# An antibody Fv against tRNA sulfurtransferase

The target is a tRNA sulfurtransferase from unclassified Porticoccaceae, possibly a single domain of it.

Target sequence: MASIETITQPQAEDIILDIRHPDETEQRPLIWTGNKIICLPFFQIVKHVNELDRRQSYLLYCEKGIMSRLHADSMQKSGFEKIAVFIPLP

Starting design, with VH and VL each numbered sequentially: VH: EVKLEESGGGLVQAGGSMKLSCVASGFTSNNPNSNWVRQSPEKGLEWVAEITNSIFGGATHYAESVKGRFSISRDDSRSTVYLQMNNLRAEDTGIYYCTRDDRPGLYAMDYWGQGTSVTVSS VL: DIVLTQSPASLAVSPGQRATISCRPSESFNELGSNNLNWFQQKPGQPPKLLIYAASYRASGVPARFTGSGSGTDFSLNIHPMEEDDIAMYFCQQSLSPLQTFGGGTKLEIK

A model of the two together, with the target as the first chain:
């Protein structure tokens, strides 16, 4: 399996999955334009992942990238074709 | 300030039909995951049905005991979730609660209505 | 369906002491910290109220004396110190599967 890439500049078709706890999302909103952002907290991924399109490009976001990489790896093993971690530059 | 209000319950003969409504007011989101949960003395709390938000395609899920007989739906213009119940059985008797979330991303049953009573006579 | 086995069915605890309620799912919740096991409190004549979500996170307004813990097939709700206001039924609930289920409930009373 390919290693999970880190992306700093999303492509237009990428959907960003913000996997942070809702408290963090509300306190420190991800400010990003040009891409659809979906809130899917890490503790809800397993329940809802089968309702996502495995052919869609997803970039997982959390502030440090650690949880995002773990879940991206799991999603890749489940057949997600285009998955990476999003870490926006300062 | 937020409120979920169920209605449409009552007495019905076995084999009959009934439609429950759940009206939401005061919520900041119109895109919830919504559920029906019922309660009886014999069976306790039983999850009945779910309709997911638009991010998850509005997918519907049903408990095995009601699959094929019950249908969950929603009308976003009325902030209302419905449960159509057909071919009712005595085992369907109970208090029916609607539930939903309001926090983007939580997807938990953090809001409950007061419930509407359904009695199925044999 | 995932069956949730709660124990005990009934528990009497003196005020100030510790109450512990167990919930055992028939299948493990072990994927990447996804512990979609919730706890609800229900007082007489009221709907259930969410106490704990994702095994260990307290819902808004829930006092710190309520603590959730566990993983896999072994989860618990702990109430310490027990107060009279905590007399209620307690239910666990799993939402990992699309087919959600509740435990049978535990009645908590003052000893």
């Amino acid at each position: 399996m390919a290693s999970i890439e880190t992306i700093t500049q999303p492509q237009a078709e990428d959907i960003i999955l913000d996997i942070r706890h809702p408290d963090e999302t509300e306190q420190r909103p991800l400010i990003w334009t040009g891409n659809k952002i979906i809130c899917l907290p890490f503790f809800q991924i397993v329940k809802h992942v089968n309702e996502l399109d495995r052919r869609q490009s997803y970039l997982l976001y959390c502030e440090k990238g650690i949880m995002s990489r773990l879940h991206a790896d799991s999603m890749q093993k489940s057949g997600f074709e285009k998955i990476a971690v999003f870490i926006p530059l300062p | 300030e937020v409120k979920l209000e169920e209605s449409g319950g009552g007495l019905v003969q076995a084999g009959g039909s009934m439609k429950l409504s759940c009206v939401a007011s005061g919520f900041t989101s119109n895109n919830p995951n919504s559920n029906w949960v019922r309660q009886s003395p014999e069976k306790g709390l039983e999850w009945v049905a779910e309709i997911t938000n638009s991010i998850f395609g509005g997918a519907t899920h049903y408990a095995e005991s009601v699959k094929g007989r019950f249908s969950i739906s929603r009308d976003d213009s009325r902030s209302t979730v419905y449960l159509q119940m057909n071919n009712l059985r005595a085992e369907d008797t109970g208090i029916y609660y609607c539930t939903r979330d309001d926090r983007p991303g939580l997807y938990a049953m953090d809001y409950w209505g007061q419930g509407t009573s359904v009695t199925v006579s044999s | 369906d995932i069956v949730l086995t709660q124990s005990p069915a009934s528990l009497a605890v003196s005020p100030g002491q510790r109450a512990t309620i167990s919930c055992r799912p028939s299948e493990s919740f072990n994927e990447l910290g996804s512990n979609n096991l919730n706890w609800f409190q229900q007082k007489p004549g009221q709907p259930p109220k969410l106490l704990i979500y994702a095994a260990s996170y307290r819902a808004s307004g829930v006092p710190a004396r309520f603590t959730g813990s566990g993983s896999g097939t072994d989860f618990s709700l702990n109430i310490h110190p027990m107060e009279e206001d905590d007399i209620a039924m307690y239910f666990c609930q799993q939402s990992l599967s699309p087919l959600q289920t509740f435990g049978g409930g535990t009645k908590l009373e003052i000893k």

All structures and binding outcomes here are predictions, with no affinity measurements behind them.

## Round 1: VL Q100E

With VL Q100E in CDR-L3, predicted affinity increases sharply. The glutamine only grazes target K47, whereas glutamate rests against that lysine and forms a salt bridge. The two side chains are nearly the same size, so the added negative charge is the likely source of the gain. Hydrogen bonds also appear from the VL L32 backbone to target H71 and from VL N36 to target Q44. This becomes the working design.

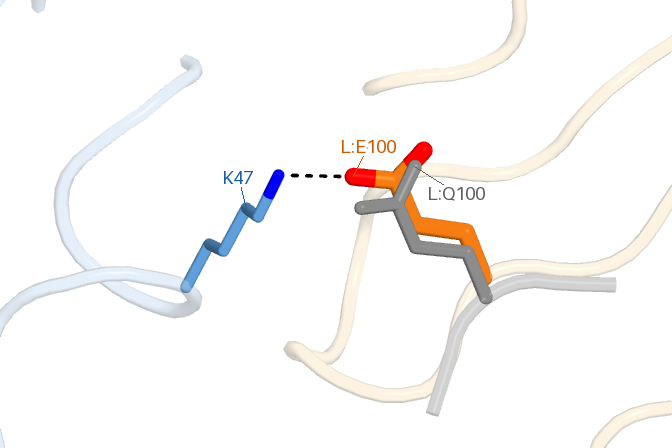
VL Q100E beside target K47, with the old side chain in gray, the new one in orange and the target in blue. Each close-up shows one of several predicted models, with close polar atoms joined by dashes; only those that persist from model to model count as bonds in the text.

## Round 2: VL S97T

Changing VL S97 to threonine leaves predicted affinity about level. Both residues merely brush target K47 from CDR-L3, and the extra methyl group finds no new partner. The working design keeps serine.

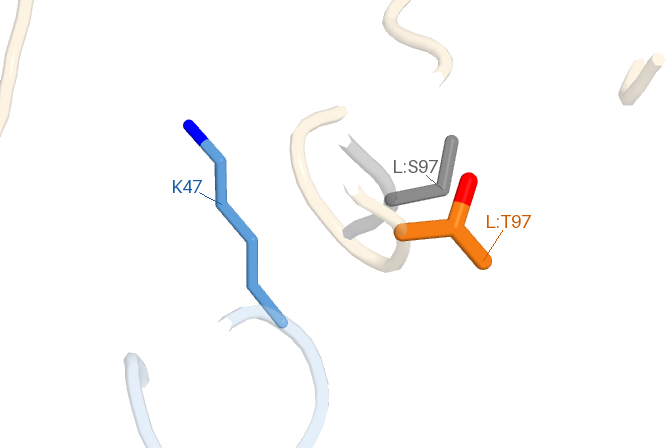
VL S97T near target K47.

## Round 3: VH A108V, VL S34A and VL N36S

Together, VH A108V, VL S34A and VL N36S are expected to help. In CDR-H3, valine just reaches target Q44, where alanine had no steady contact. In CDR-L1, VL A34 lies against target V46 as serine did, while VL S36 keeps the hydrogen bond to the target F43 backbone but gives up the one to Q44. VH L106 also gains contact with target P22.

Small side chains may let these loops settle more snugly, but no single change can be credited. All three enter the working design.

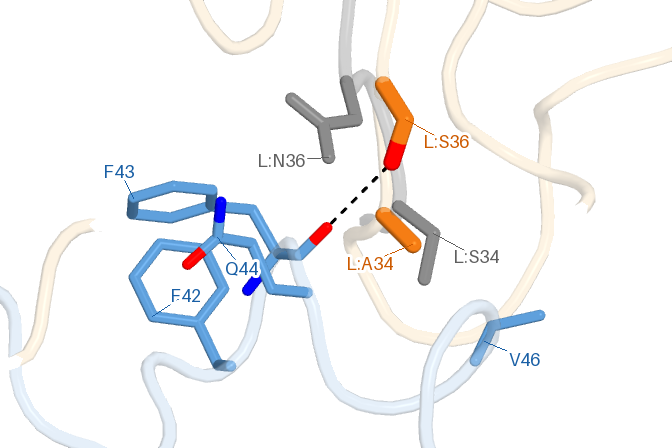
VL S34A and VL N36S with target F42, F43, Q44 and V46.

## Round 4: VH I55L, VH F56W and VL Y57H

Predicted affinity decreases steeply when VH I55L, VH F56W and VL Y57H are combined. In the working design, VH I55 of CDR-H2 leans on target I38, VH F56 nestles among target L40, H48, E51 and L52, and VL Y57 of CDR-L2 meets target H21. The variant cannot be placed reliably on the target, so its contacts are unknown. Tryptophan may be too bulky for the phenylalanine's site, but either of the other changes could be responsible. None is kept.

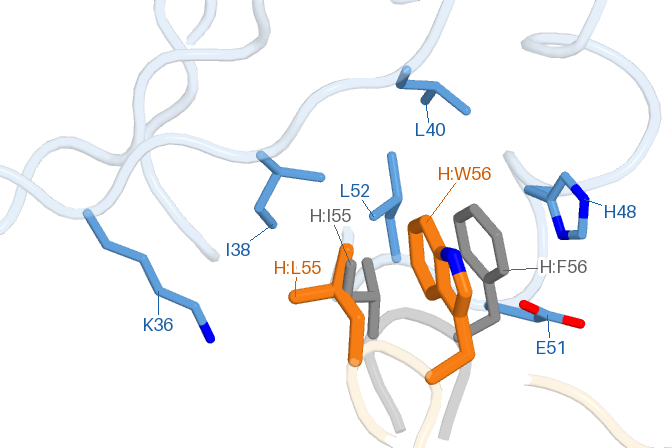
VH F56W and VH I55L with target I38, L40, H48, E51 and L52.

## Round 5: VH L106F

VH L106F, in CDR-H3, is expected to hurt. Leucine touches both target P22 and F43, while phenylalanine retains only P22. The backbone hydrogen bond from VL L32 to target H71 also disappears. A flat, rigid ring probably fits this space less well than a branched aliphatic side chain, and leucine stays.

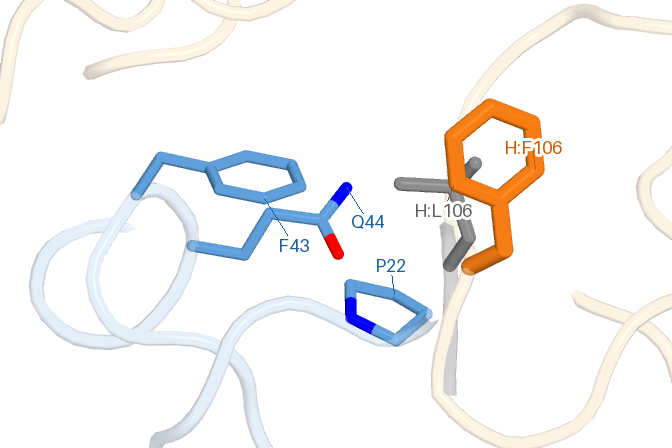
VH L106F with target P22, F43 and Q44.

## Round 6: VH Y107L

Replacing VH Y107 with leucine decreases predicted affinity. This CDR-H3 tyrosine lies across target L40, P41 and Q44 and hydrogen-bonds to the backbone of C39. Leucine preserves the contact with Q44, including a bond made through its own backbone, but loses the rest. It has neither the ring's reach nor a hydroxyl, which plausibly explains the loss. Tyrosine is retained.

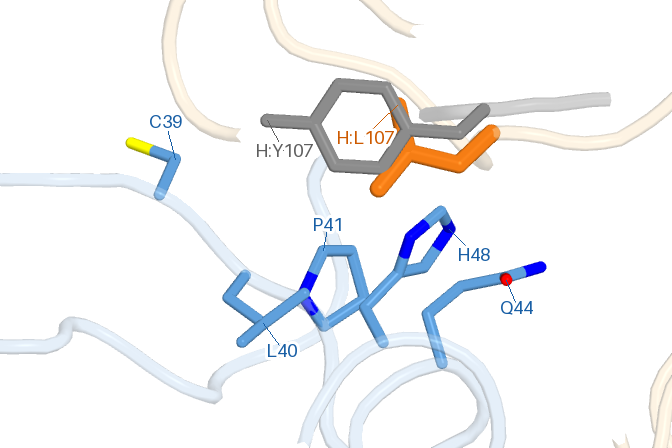
VH Y107L with target C39, L40, P41 and Q44.

## Round 7: VL S36M

VL S36M makes little difference to predicted affinity. Methionine trades serine's hydrogen bond to the target F43 backbone for close contact with F43 and Q44. The added surface may roughly repay the lost polar interaction. Serine remains in the working design.

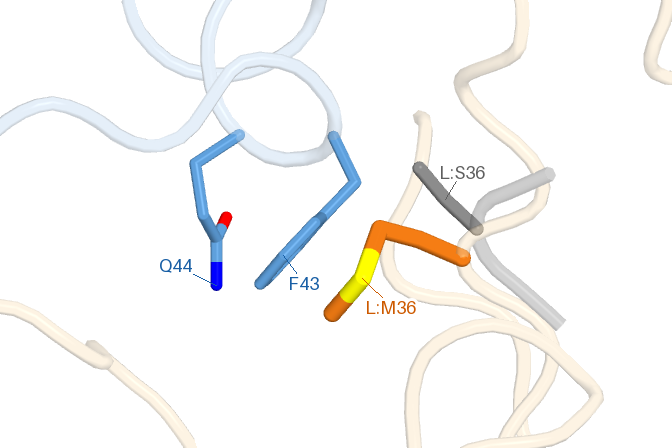
VL S36M beside target F43 and Q44.

## Round 8: VH R103N

Predicted affinity holds steady with VH R103N. The CDR-H3 arginine rests on target P22 and forms salt bridges with D23 and E26, whereas asparagine has no lasting target contact. Salt bridges can yield little net benefit when their charges must give up water to pair, which may be the case here. The change is not adopted.

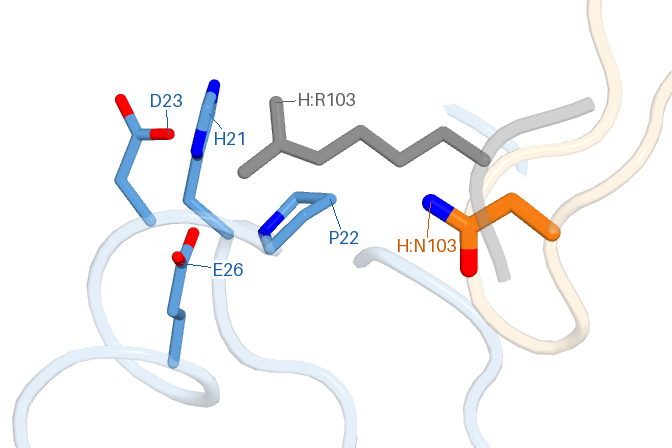
VH R103N with target P22, D23 and E26.

## Round 9: VH R103S

VH R103S is likewise expected to be neutral. Serine loses the same contacts with target P22, D23 and E26 and makes none in their place. Agreement between two small polar replacements suggests that the arginine contributes less than its contacts imply. It stays, since serine offers no advantage.

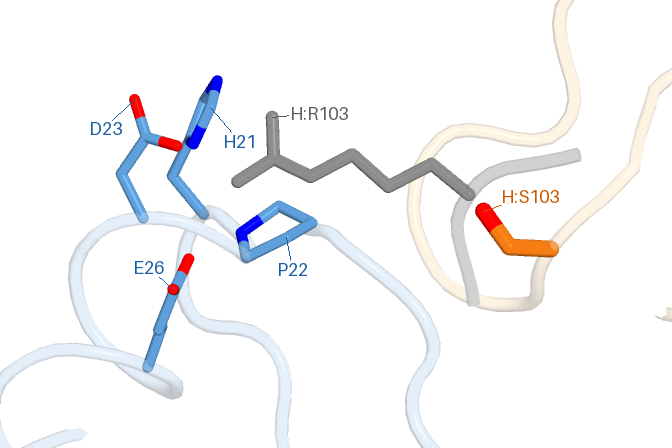
VH R103S with target P22, D23 and E26.

## Round 10: VH G105L

VH G105L is expected to hurt badly. Glycine in CDR-H3 skims target P22, C39 and P41. Leucine presses on P22 and C39, but VH R103 loses its salt bridge to target E26, and VL L32 loses its contact with target L70 and its backbone bond to H71.

Losses in both chains suggest that the new side chain wedges the partners apart, or that the loop needs a backbone shape that favors glycine. The working design keeps glycine.

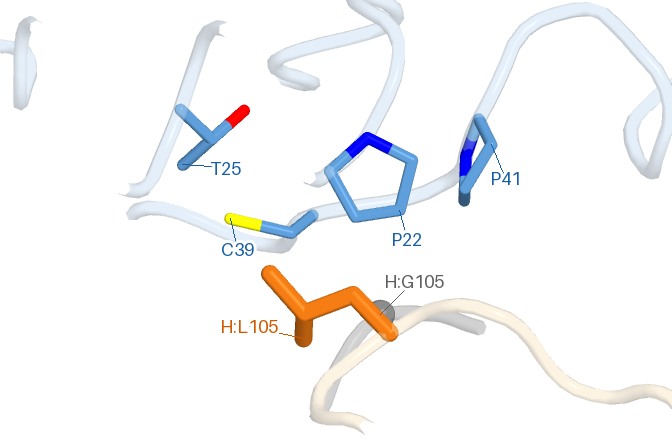
VH G105L with target P22, T25, C39 and P41.

## Round 11: VL F29L

Predicted affinity increases with VL F29L. Neither residue at this CDR-L1 position makes steady contact with the target, but its neighbors shift. VL E31 gains contact with target V46 and VL A34 with target F42 and F43, although the VL L32 backbone bond to H71 is lost. The effect appears to be indirect, perhaps through a reshaping of the loop. Leucine joins the working design.

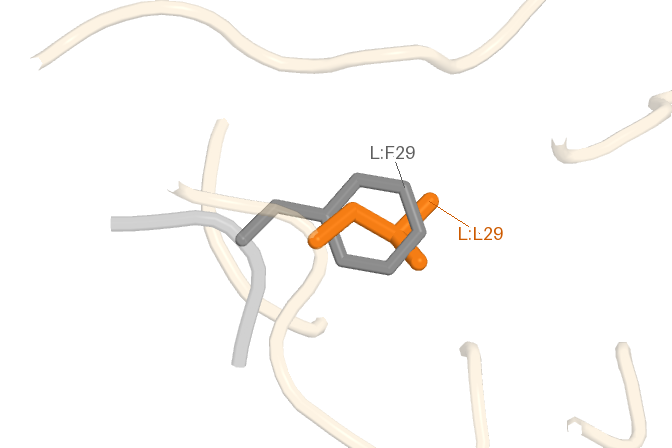
VL F29L, with no target residue near enough to be drawn.

## Round 12: VH R103K

The change VH R103K decreases predicted affinity. Lysine keeps the positive charge but does not hold arginine's contacts with target P22, D23 and E26, while VH L106 gains a backbone hydrogen bond to target Q44.

Asparagine and serine shed the same contacts at no evident cost, so the contacts do not explain this result. Those variants preceded VL F29L, however, which makes the comparison imperfect. Arginine is kept.

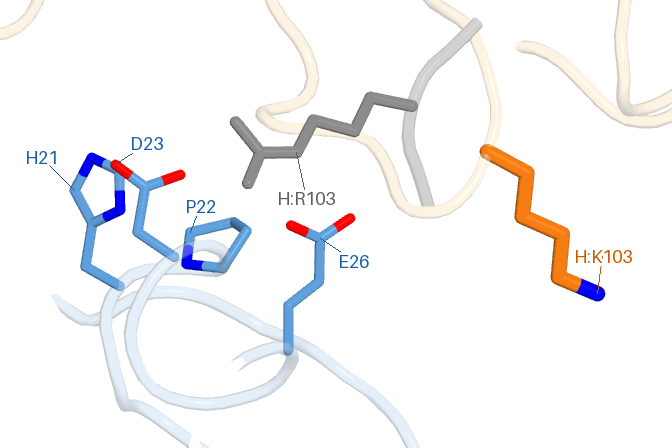
VH R103K with target P22, D23 and E26.

## Round 13: VH A59K

Lysine in place of VH A59 leaves predicted affinity essentially unchanged. Both residues touch target E51 from CDR-H2, and lysine forms no salt bridge with it. An opposite charge nearby seems to offer little unless the groups actually pair. Alanine stays.

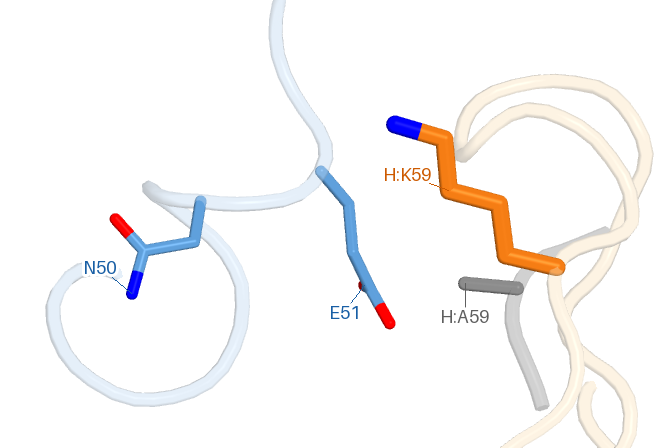
VH A59K near target N50 and E51.

## Round 14: VL E31Y

VL E31Y is expected to help. Glutamate in CDR-L1 contacts only target V46. Tyrosine keeps that contact, extends to H71 and hydrogen-bonds to S74. A ring tipped with a hydroxyl seems well suited to spanning these nonpolar and polar partners.

The gain comes even though VL S36 loses its bond to the target F43 backbone and VL E100 sits less closely against K47, while keeping its salt bridge. The change is carried forward.

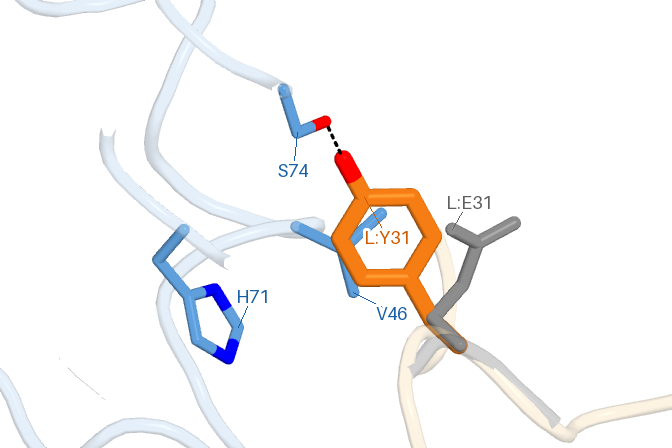
VL E31Y with target V46, H71 and S74.

## Round 15: VL L32G

With VL L32G, predicted affinity decreases. Leucine rests against target H71, whereas glycine makes only glancing contact with M67, L70 and H71. Neighboring VL Y31 picks up target I45 but loses its hydrogen bond to S74. Removing the side chain probably both strips away useful surface and loosens CDR-L1. The working design retains leucine.

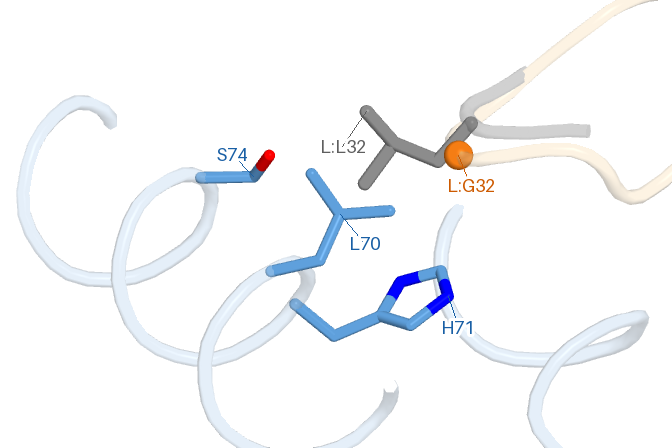
VL L32G with target L70, H71 and S74.

## Round 16: VH I55T, VL S95E and VL S97H

The combination of VH I55T, VL S95E and VL S97H has no clear effect on predicted affinity. Threonine maintains isoleucine's contact with target I38. In CDR-L3, VL E95 turns a faint contact with target K47 into a close one with a salt bridge, and VL H97 only grazes V46 and K47. Elsewhere, VH Y107 gains contact with target C39, VL L32 with L70, and VL S36 recovers its bond to the F43 backbone.

A second acid may add little when VL E100 already pairs with K47, or gains and losses among the changes may cancel. None is adopted.

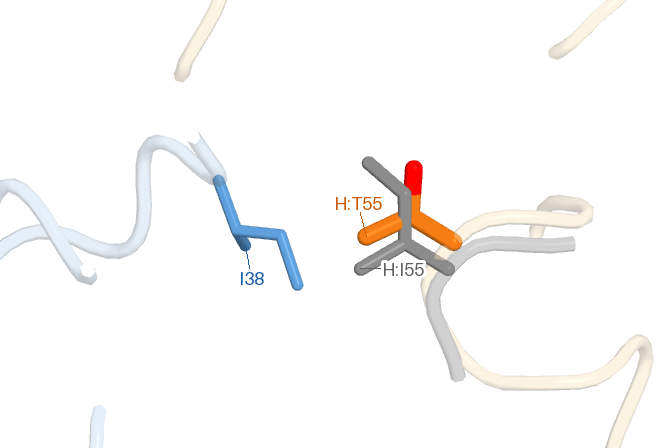
VH I55T beside target I38.

## Round 17: VH F56R

VH F56R brings a large decrease in predicted affinity. Phenylalanine fits among target L40, H48, E51 and L52, but the arginine variant yields no dependable arrangement of the complex. Although E51 is acidic, the leucines give this site a nonpolar character that likely suits a charged group poorly. The change is set aside.

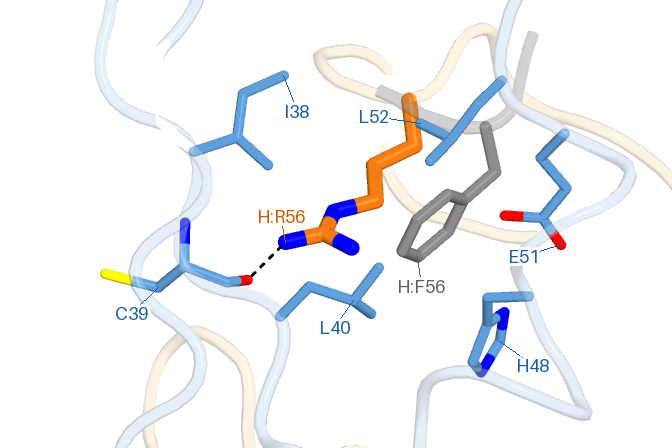
VH F56R with target L40, H48, E51 and L52.

## Round 18: VH F56K

VH F56K is also expected to hurt severely. Lysine touches target E51 and L52 but loses L40 and H48, and forms no salt bridge. New interactions from VH Y107 to target H48 and from VL S36 to the F43 backbone do not compensate. Together with the arginine result, this suggests that the site needs a nonpolar ring more than a partner for E51. Phenylalanine stays.

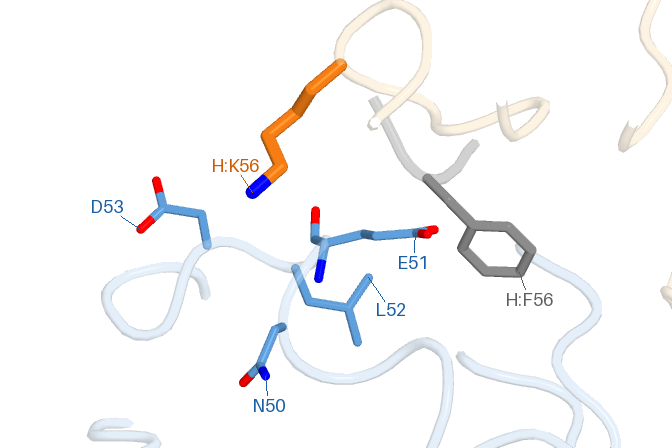
VH F56K with target N50, E51, L52 and D53, the old binder laid onto the new pose.

## The final design

The best design overall is the working design from round 14, carrying VH A108V and VL F29L, E31Y, S34A, N36S and Q100E. Its predicted affinity is far higher than at the start, and its interface is modelled with confidence.

Final sequence: VH: EVKLEESGGGLVQAGGSMKLSCVASGFTSNNPNSNWVRQSPEKGLEWVAEITNSIFGGATHYAESVKGRFSISRDDSRSTVYLQMNNLRAEDTGIYYCTRDDRPGLYVMDYWGQGTSVTVSS VL: DIVLTQSPASLAVSPGQRATISCRPSESLNYLGANSLNWFQQKPGQPPKLLIYAASYRASGVPARFTGSGSGTDFSLNIHPMEEDDIAMYFCQQSLSPLETFGGGTKLEIK

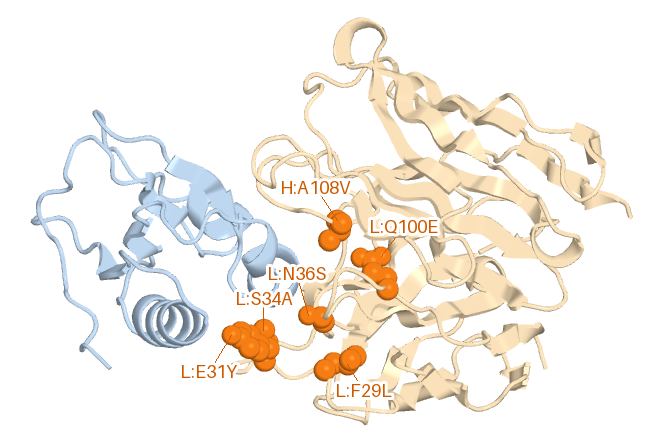
The final complex, with the target in pale blue, the binder in pale orange and side chains that differ from the start as orange spheres.

## What this target wants from a binder

On VH, the predictions favor phenylalanine at 56 against target L40, H48 and L52, tyrosine at 107 along C39 to Q44, and leucine at 106 against P22 and F43. Position 105 is best left as glycine.

On VL, they favor glutamate at 100 to pair with target K47, the largest single gain. CDR-L1 does best with tyrosine at 31 reaching V46, H71 and S74, leucine at 32 against H71, and leucine at 29 away from the target. VL A34, VL S36 and VH V108 are supported only as a group. VH H61, bonded to target E51, and VL Y53, against H21 and F43, also line the interface but remain untested.

The predictions argue against positive charge at VH 56, bulk at VH 105, phenylalanine at VH 106, and removing the ring at VH 107 or the side chain at VL 32. VH 103 tolerates small polar residues, though lysine fares worse. Added charge is favored selectively: pairing with K47 is expected to help, but a further acid there or a lysine near E51 shows no clear benefit.